# Designing a minibinder against MraZ

The target is the transcriptional regulator MraZ from the Microgenomates group: MYLGTYYHTVEEKGRISLPVKFRAQLGKKPIMTRGLDGCLFIFSQAEWMDFSQGIEETTITKKTHRDFARLMANEATELEIDAQGRALVPEHLRALAKLSKNVVFAGSVNRVELWDRAMYHEYAEGLEKKAEDIAESIELPARKVGADDKRT

The starting design is a 91-residue minibinder: NRRPSRYNEVDIEIVALLNEALMAWYDDPDSAEAKRRMREALAEAEKAVRPHKRRAFDRIKRAIEKALAEGLNEEVAEELEDLIQEFPRAQ

Predicted starting complex, target first:
């Protein structure tokens, strides 16, 4: 189970050190691919197999689901872990997630997410505004409208 | 003062700095260079610590200094990582 938020830096040539807490569960050959909302997903081999099987069982009949499954699988790569426990993030995935020097690893229960730090905080700030709307919606007849409504 | 983050940007920079040094040290625990980098990171972070975060920072400092004296293994590295992770939220 992956939990917590870890602030790290991208080292020379796109190498990053994985959080110590996550290394045992990710294993020797984790899978990295395109994520949602502008991040990257990182799975152990077993977690990737479970995720891929779930996609196959639920998505094959809908074009949008098939298109997403293809994107993830086509962009999936096995991370190469060096002798110092660093992983090379492929250039195309770094570009896709707009990774700069400062990055964030976020535990997401059954996967790890890798974000550009600025993008992560922008996303998290947006969630904070939507959480107020969501909380009001859940608590009907609650009467508070969050600031996020002004953007739609 | 940083707009997109709930946490103070100085605290996040301290966390990132300490994590970078910790990861290098964990990868080669007996390395004199890695230990030196950890001491340098700790000193740099201490210069940046905001006054009301001093108590939280001192807990991390003591734990790192103990590990420098006694050695680093997986259990100790995870404990240090947990302390460092909590710094932005700590008082």
């Amino acid at each position: 189970m992956y939990l917590g938020t870890y602030y790290h830096t991208v080292e020379e040539k796109g190498r990053i050190s994985l959080p110590v807490k996550f290394r045992a569960q990710l294993g020797k050959k984790p899978i990295m691919t395109r994520g949602l909302d502008g991040c990257l997903f990182i799975f152990s081999q077993a977690e990737w197999m479970d995720f891929s099987q779930g996609i196959e069982e639920t998505t094959i009949t809908k074009k949008t689901h098939r298109d997403f499954a293809r994107l993830m699988a086509n962009e999936a790569t096995e991370l190469e872990i060096d002798a110092q426990g660093r992983a090379l993030v492929p250039e195309h995935l770094r570009a896709l997630a707009k990774l700069s020097k400062n990055v964030v690893f976020a535990g997401s229960v059954n996967r790890v997410e890798l974000w550009d730090r600025a993008m992560y905080h922008e996303y998290a700030e947006g969630l904070e505004k939507k959480a107020e709307d969501i909380a009001e919606s859940i608590e009907l007849p609650a009467r508070k409208v969050g600031a996020d409504d002004k953007r739609t | 003062n940083r707009r997109p983050s709930r946490y103070n940007e100085v605290d996040i920079e301290i966390v990132a700095l300490l994590n970078e040094a910790l990861m290098a040290w964990y990868d080669d625990p007996d390395s004199a260079e890695a230990k030196r980098r950890m001491r340098e990171a700790l000193a740099e972070a201490e210069k940046a610590v905001r006054p009301h975060k001093r108590r939280a920072f001192d807990r991390i400092k003591r734990a790192i200094e103990k590990a420098l004296a006694e050695g680093l293994n997986e259990e100790v590295a995870e404990e240090l990582e947990d302390l460092i992770q909590e710094f932005p939220r700590a008082q």

The site combines a strand surface around target Tyr6, Tyr7, His8 and Ser17, a short helix bearing Val20, Lys21 and Arg23, and a helix running on from Arg117. The binder meets it mainly with helices 1 and 4. All structures and outcomes here are computed, with each effect judged by comparing predicted interfaces, and none is measured. Each trial modifies the current lead, initially the starting design, and is compared with it.

## Helix 1 and the target's strands

Trial 1 changes binder Asn19 to Tyr, Glu20 to Asp and Tyr26 to Phe, and greatly underperforms in silico. In the lead, Asn19 hydrogen-bonds to the backbone of target Tyr7 and touches His8, Glu20 lies near the like-charged target Glu11, and Tyr26 rests against Val20 and Arg23. The variant cannot be placed reliably on the target, so its new contacts are unknown.

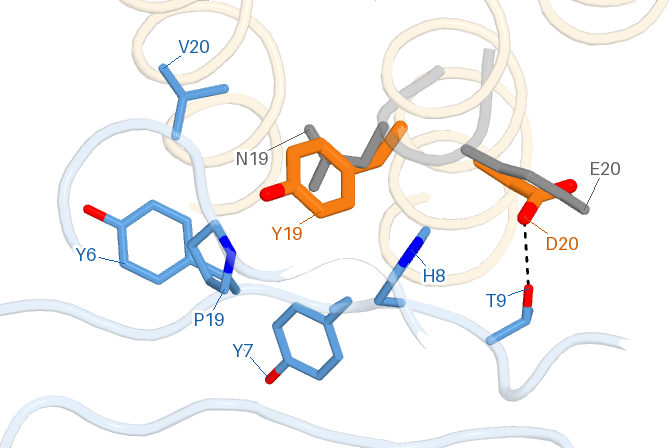
Asn19 to Tyr and Glu20 to Asp near target Tyr7, His8 and Thr9, with old side chains gray, new ones orange and target residues blue. Only one of the repeated predictions is pictured each time, with dashes for its possible hydrogen bonds; the discussion ignores those that don't recur across predictions.

Trial 2, binder Val10 to Glu, leaves predicted binding about the same. Neither side chain at this helix 1 position keeps a steady contact with the target. Elsewhere, binder Gln85 loses its hydrogen bond to target Tyr6, at no evident cost. The replacement is not kept.

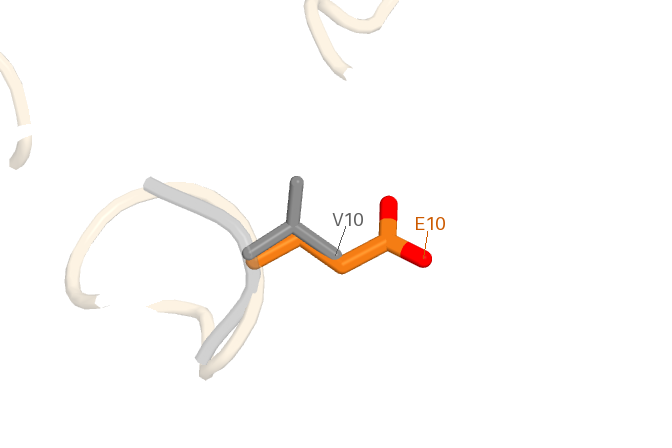
Val10 to Glu, with no target residue near enough to draw.

Trial 3 combines binder Ile12 to Met, Met23 to Asp and Gln85 to Asn, giving a far poorer predicted binder. Ile12 lies against target Tyr7 and Arg117, Met23 against His8, Ser17 and Val20, and Gln85 against Tyr6. No dependable complex emerges. Burying a charge at position 23 could be costly, but the three effects cannot be separated.

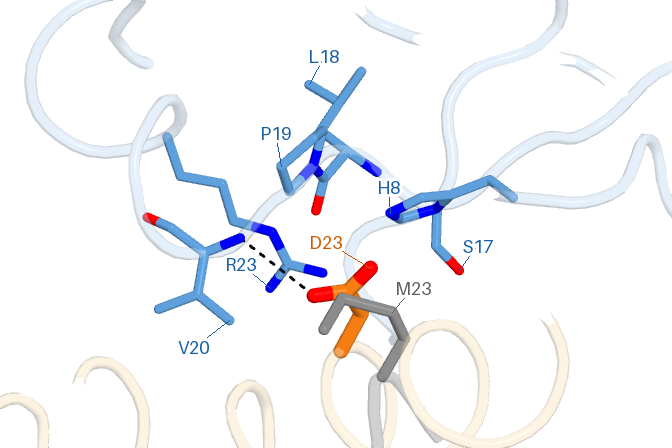
Met23 to Asp beside target His8, Ser17 and Val20.

## Where helices 1 and 4 meet the Val20 region

In trial 4, changing binder Glu81 to Ile alone makes the design greatly underperform in silico. This helix 4 glutamate nestles against target Tyr6, Pro19 and Val20 and hydrogen-bonds to the backbone of Val20 and Lys21. Backbone NH groups at the start of a helix are natural partners for a carboxylate. Isoleucine cannot accept such bonds, which probably explains why the binder's placement becomes uncertain.

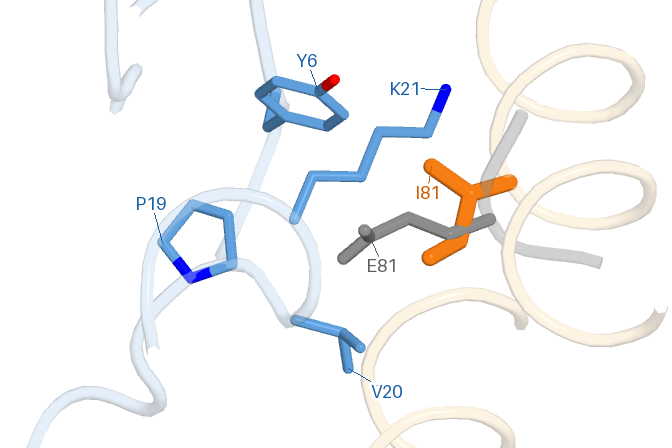
Glu81 to Ile beside target Tyr6, Pro19, Val20 and Lys21.

Trial 5 pairs binder Pro4 to Gln with Asn19 to Leu and is predicted to bind much more weakly. Pro4, in the N-terminal loop, has no steady target contact, which casts suspicion on position 19, next to target Tyr7 and His8. With two replacements and no trustworthy model of the complex, that remains a guess.

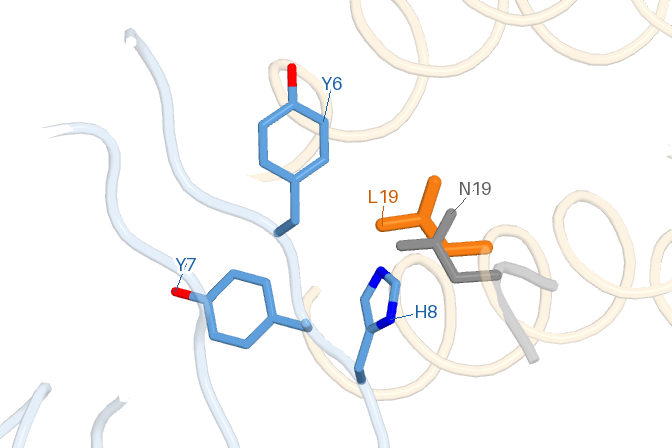
Asn19 to Leu near target Tyr6, Tyr7 and His8.

Binder Asn19 to Tyr, Ala77 to Trp and Glu81 to Phe make up trial 6, a far poorer predicted binder. Three large rings enter the interface, one replacing the small alanine against target Val20, and the Glu81 carboxylate disappears. Crowding, lost hydrogen bonds or both could explain why no convincing arrangement is found.

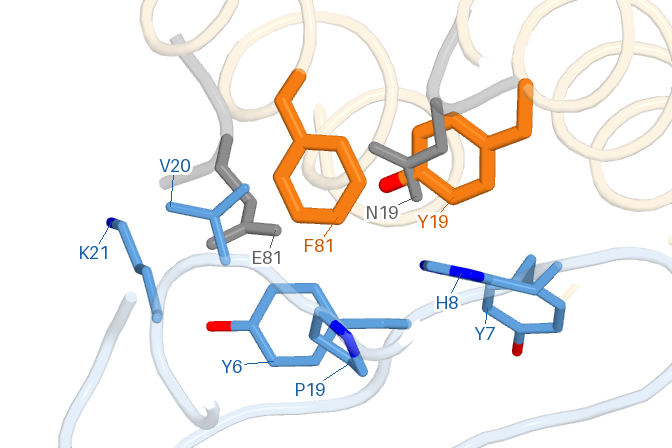
Glu81 to Phe and Asn19 to Tyr near target Tyr6, Tyr7, His8 and Val20.

With binder Met23 to Pro, trial 7 underperforms in silico. Methionine reaches target His8, Ser17 and Val20, whereas proline reaches only Ser17. Other contacts shift: binder Leu22 takes up Val20 while Ala77 leaves it, Ala24 replaces Asp27 against Gln84, and Glu78 meets Lys21. Proline's short reach and its tendency to distort helices are both plausible causes.

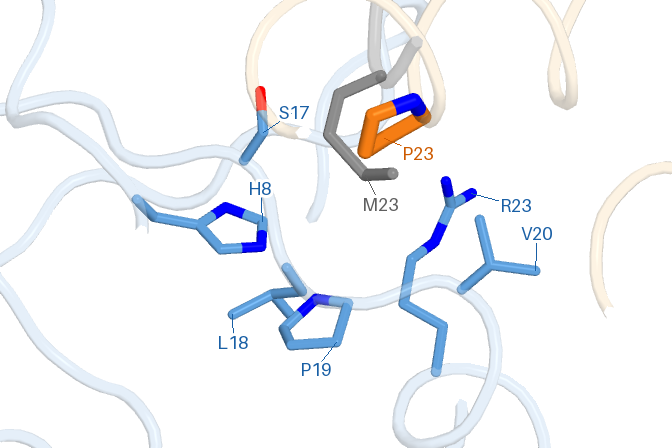
Met23 to Pro beside target His8, Ser17 and Val20.

Trial 8 changes binder Tyr7 to Phe, Glu81 to Asp and Asp82 to Asn. It is predicted to bind far more weakly. The binder's Tyr7 only grazes the target's Tyr7 here, but Asp82 forms a salt bridge with Lys21, which neutral asparagine cannot do. Aspartate at 81 keeps the charge yet may be too short to reach the target backbone. The variant's position is too uncertain to check either idea.

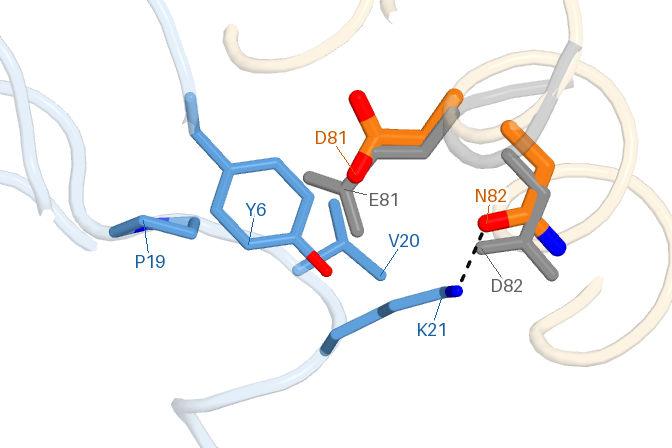
Glu81 to Asp and Asp82 to Asn near target Val20 and Lys21.

Trial 9, binder Ala16 to Glu with Glu81 to Lys, underperforms by a wide margin in silico and yields no reliable complex. Ala16 only brushes target Tyr7 and Thr9. Lysine at 81 would bring a positive charge toward Lys21 and the backbone NH groups, a likely mismatch, although the new charge at 16 may also matter.

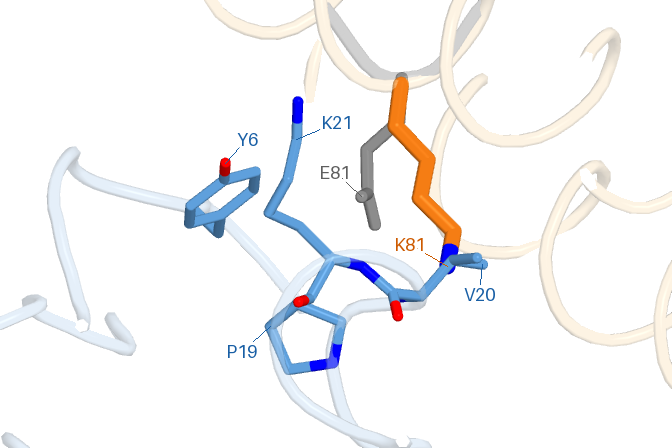
Glu81 to Lys near target Val20 and Lys21, with the variant laid onto the earlier design's pose.

Changing binder Glu81 to Arg and Asp82 to Glu in trial 10 also gives a much poorer predicted binder, again without a settled placement. Glutamate at 82 could in principle still pair with target Lys21. Arginine cannot stand in for the hydrogen-bond acceptor at 81, making it the likelier cause.

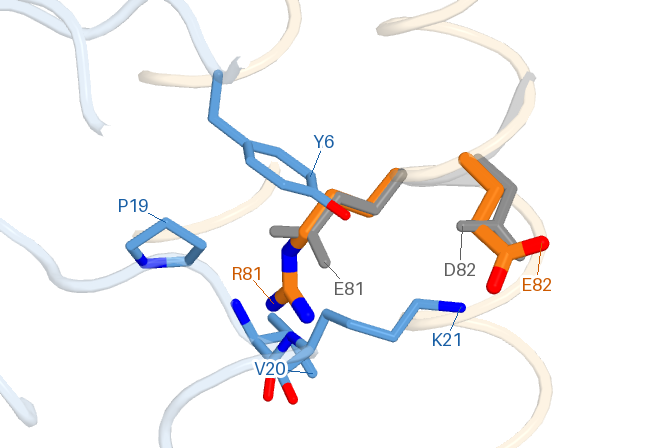
Glu81 to Arg and Asp82 to Glu near target Val20 and Lys21, with the variant laid onto the earlier design's pose.

## The binder face over target Tyr7 and His8

Trial 11 changes binder Asn19 to Met, outperforms in silico and becomes the current lead. Methionine keeps the contact with target His8 but gives up the hydrogen bond to the Tyr7 backbone. Binder Gln85 now bonds to that backbone instead of to Tyr6, so the asparagine's bond is evidently dispensable. A flexible, unbranched chain may fit here more easily than leucine or tyrosine, though neither was tried alone.

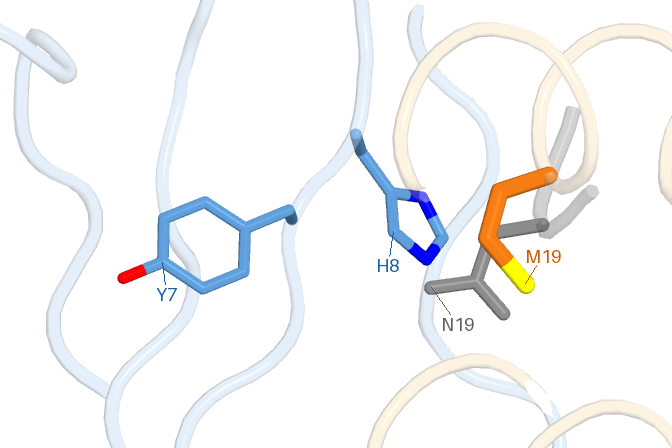
Asn19 to Met beside target Tyr7 and His8.

Trial 12 pairs binder Ala16 to Leu with Glu86 to Gly and is predicted to bind more tightly, so both are carried forward. Alanine only skims target Tyr7, Thr9, Asn102 and Arg117, while leucine sits firmly against Tyr7, His8 and Thr9. Position 86 has no steady contact before or after, so filling space at 16 is the likelier explanation, though it is not isolated. Binder Arg6 also gains a salt bridge with target Glu128, while Met23 loses touch with His8 and Tyr26 with Arg23.

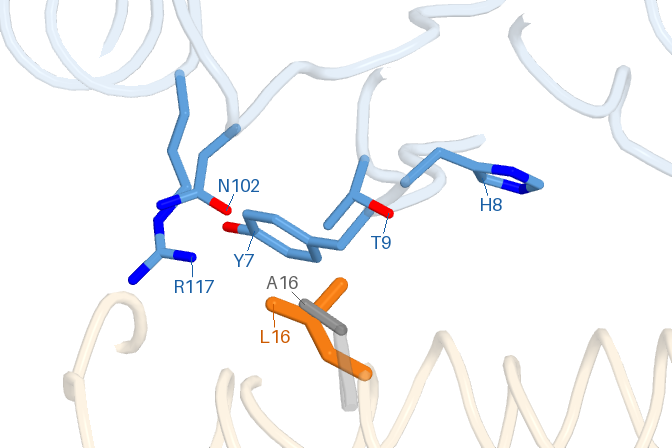
Ala16 to Leu beside target Tyr7, His8 and Thr9.

In trial 13, binder Ile12 to Arg, Val15 to Trp and Glu78 to Tyr together produce a far poorer predicted binder. Ile12 lies against target Tyr7 and Arg117, Val15 just reaches Tyr7, and Glu78 touches Val20 and Lys21. Arginine may be repelled by Arg117, and the rings may crowd the interface, but no credible complex is available to tell.

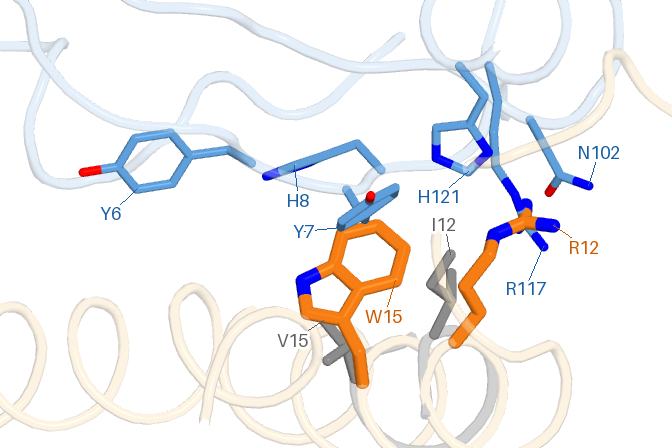
Ile12 to Arg and Val15 to Trp near target Tyr7 and Arg117, with the variant laid onto the earlier design's pose.

## The N-terminal loop and the flanking contacts

Trial 14 changes binder Arg3 to Ile, Glu9 to Tyr and Tyr26 to Phe, and greatly underperforms in silico. Two salt bridges go, Arg3 with target Glu125 and Glu9 with Arg117, and neither new residue finds a steady partner. Binder Tyr7 also loses Ala124 and Glu125. Phe26 still touches Val20, and new contacts from binder Glu20 to Thr9 and Arg89 to target Tyr7 do not compensate. The damage seems to lie along the Arg117 helix.

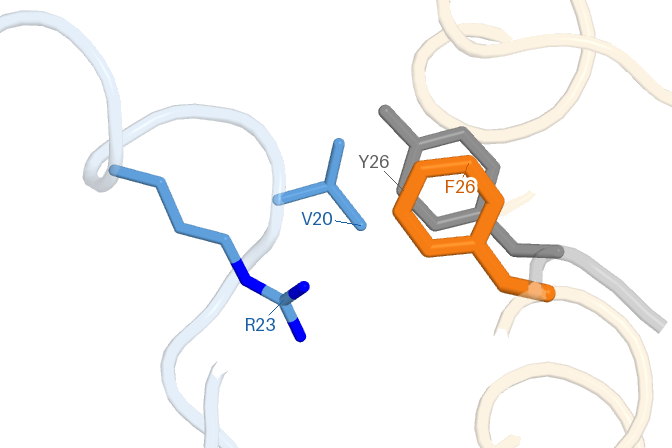
Tyr26 to Phe beside target Val20 and Arg23.

Binder Tyr7 to Thr, the sole replacement in trial 15, is predicted to weaken binding. In the current lead, this loop tyrosine lies across target His121, Ala124 and Glu125. Threonine makes no steady contact, suggesting that a large side chain is needed to reach that helix.

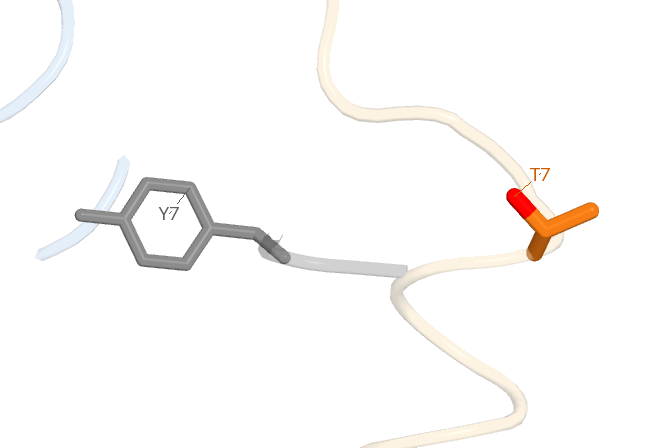
Tyr7 to Thr, with the old binder laid onto the new pose and no target residue near enough to draw.

Trial 16 combines binder Tyr7 to Val, Ile12 to Arg and Glu78 to Met, and is a much poorer predicted binder. It removes the ring beside target His121, again brings a positive charge near Arg117, and alters the contact with Val20 and Lys21. The first two are plausible liabilities, but the variant's placement is unresolved.

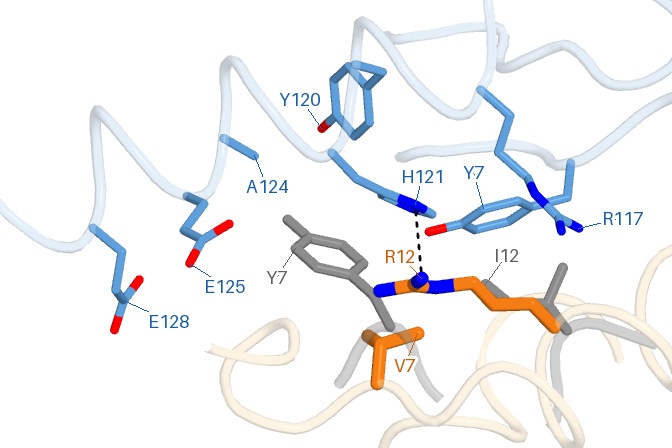
Ile12 to Arg and Tyr7 to Val near target Tyr7, Arg117, His121 and Glu125.

For trial 17, binder Arg3 to Asn, Glu81 to Val and Gln85 to Leu, the prediction is far weaker binding. The new side chains cannot form the salt bridge to target Glu125 or the hydrogen bonds to the Val20, Lys21 and Tyr7 backbone, and no reliable complex results. Given trial 4, losing Glu81 might be enough by itself.

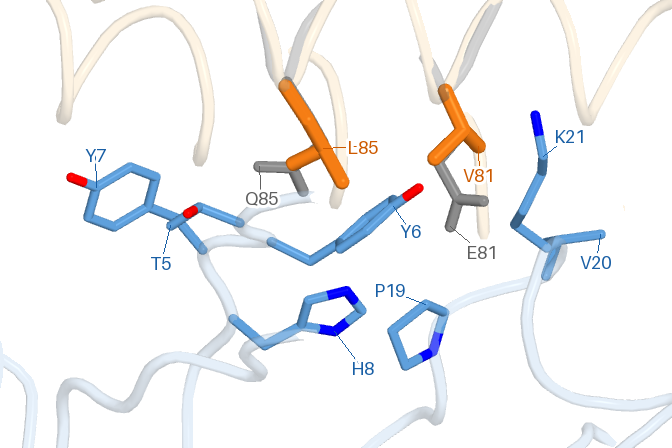
Glu81 to Val and Gln85 to Leu near target Tyr6, Tyr7, Val20 and Lys21, with the variant laid onto the earlier design's pose.

Trial 18 changes binder Arg3 to Asn, Tyr26 to Leu and Glu78 to Val. It outperforms in silico, and all three are kept. Leu26 still touches target Val20, and Val78 still touches Val20 and Lys21. Aliphatic side chains may suit this nonpolar patch better, though the contacts alone do not explain the gain. Asn3 loses the salt bridge to Glu125, which therefore appears dispensable, pointing toward Glu9 as the more important loss in trial 14.

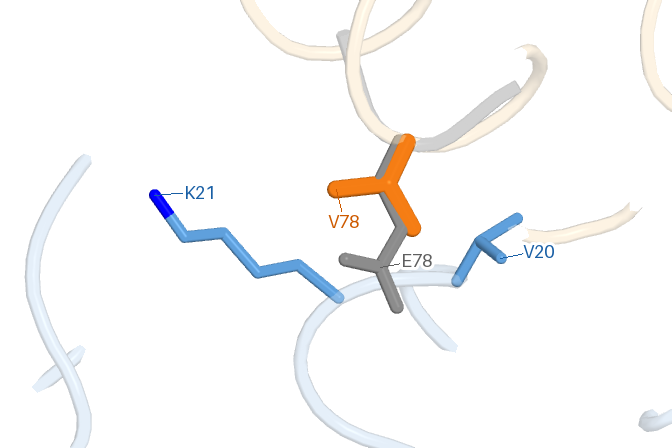
Glu78 to Val beside target Val20 and Lys21.

## What MraZ wants from a binder

The best design is the one from trial 18: NRNPSRYNEVDIEIVLLLMEALMAWLDDPDSAEAKRRMREALAEAEKAVRPHKRRAFDRIKRAIEKALAEGLNEEVAVELEDLIQGFPRAQ

It carries Arg3 to Asn, Ala16 to Leu, Asn19 to Met, Tyr26 to Leu, Glu78 to Val and Glu86 to Gly. It is a far better predicted binder than the starting design, and its interface is modelled with confidence.

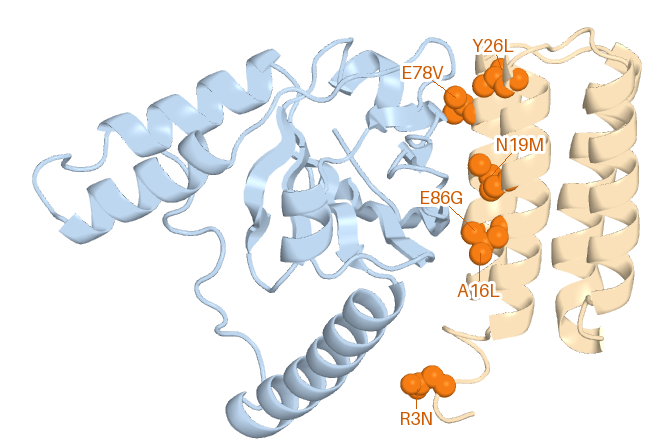
The final complex, with the target pale blue, the binder pale orange and side chains that differ from the start as orange spheres.

The predictions most clearly favor glutamate at binder position 81, bonded to the backbone of target Val20 and Lys21. Every variant without it fares far worse, although only isoleucine is tested alone. Beside it, the favored designs keep Asp82 paired with Lys21 and Gln85 bonded to the Tyr7 backbone.

They also favor moderately sized nonpolar side chains: binder Met23, Leu26 and Val78 around target Val20, and Ile12 and Leu16 over target Tyr7. Methionine is favored at 19, although it keeps no steady target contact in the final model. Along the target's Arg117 helix, a large ring at binder position 7 reaches His121, while Glu9 and Arg6 supply charges complementary to Arg117 and Glu128.

The predictions argue against replacing Glu81, putting proline at 23 or shrinking binder Tyr7. Less certainly, since these changes come only in combinations, they argue against a positive charge at 12, an acid at 16 or 23, loss of the acid at 9, and bulky rings at 15, 19, 77 or 78.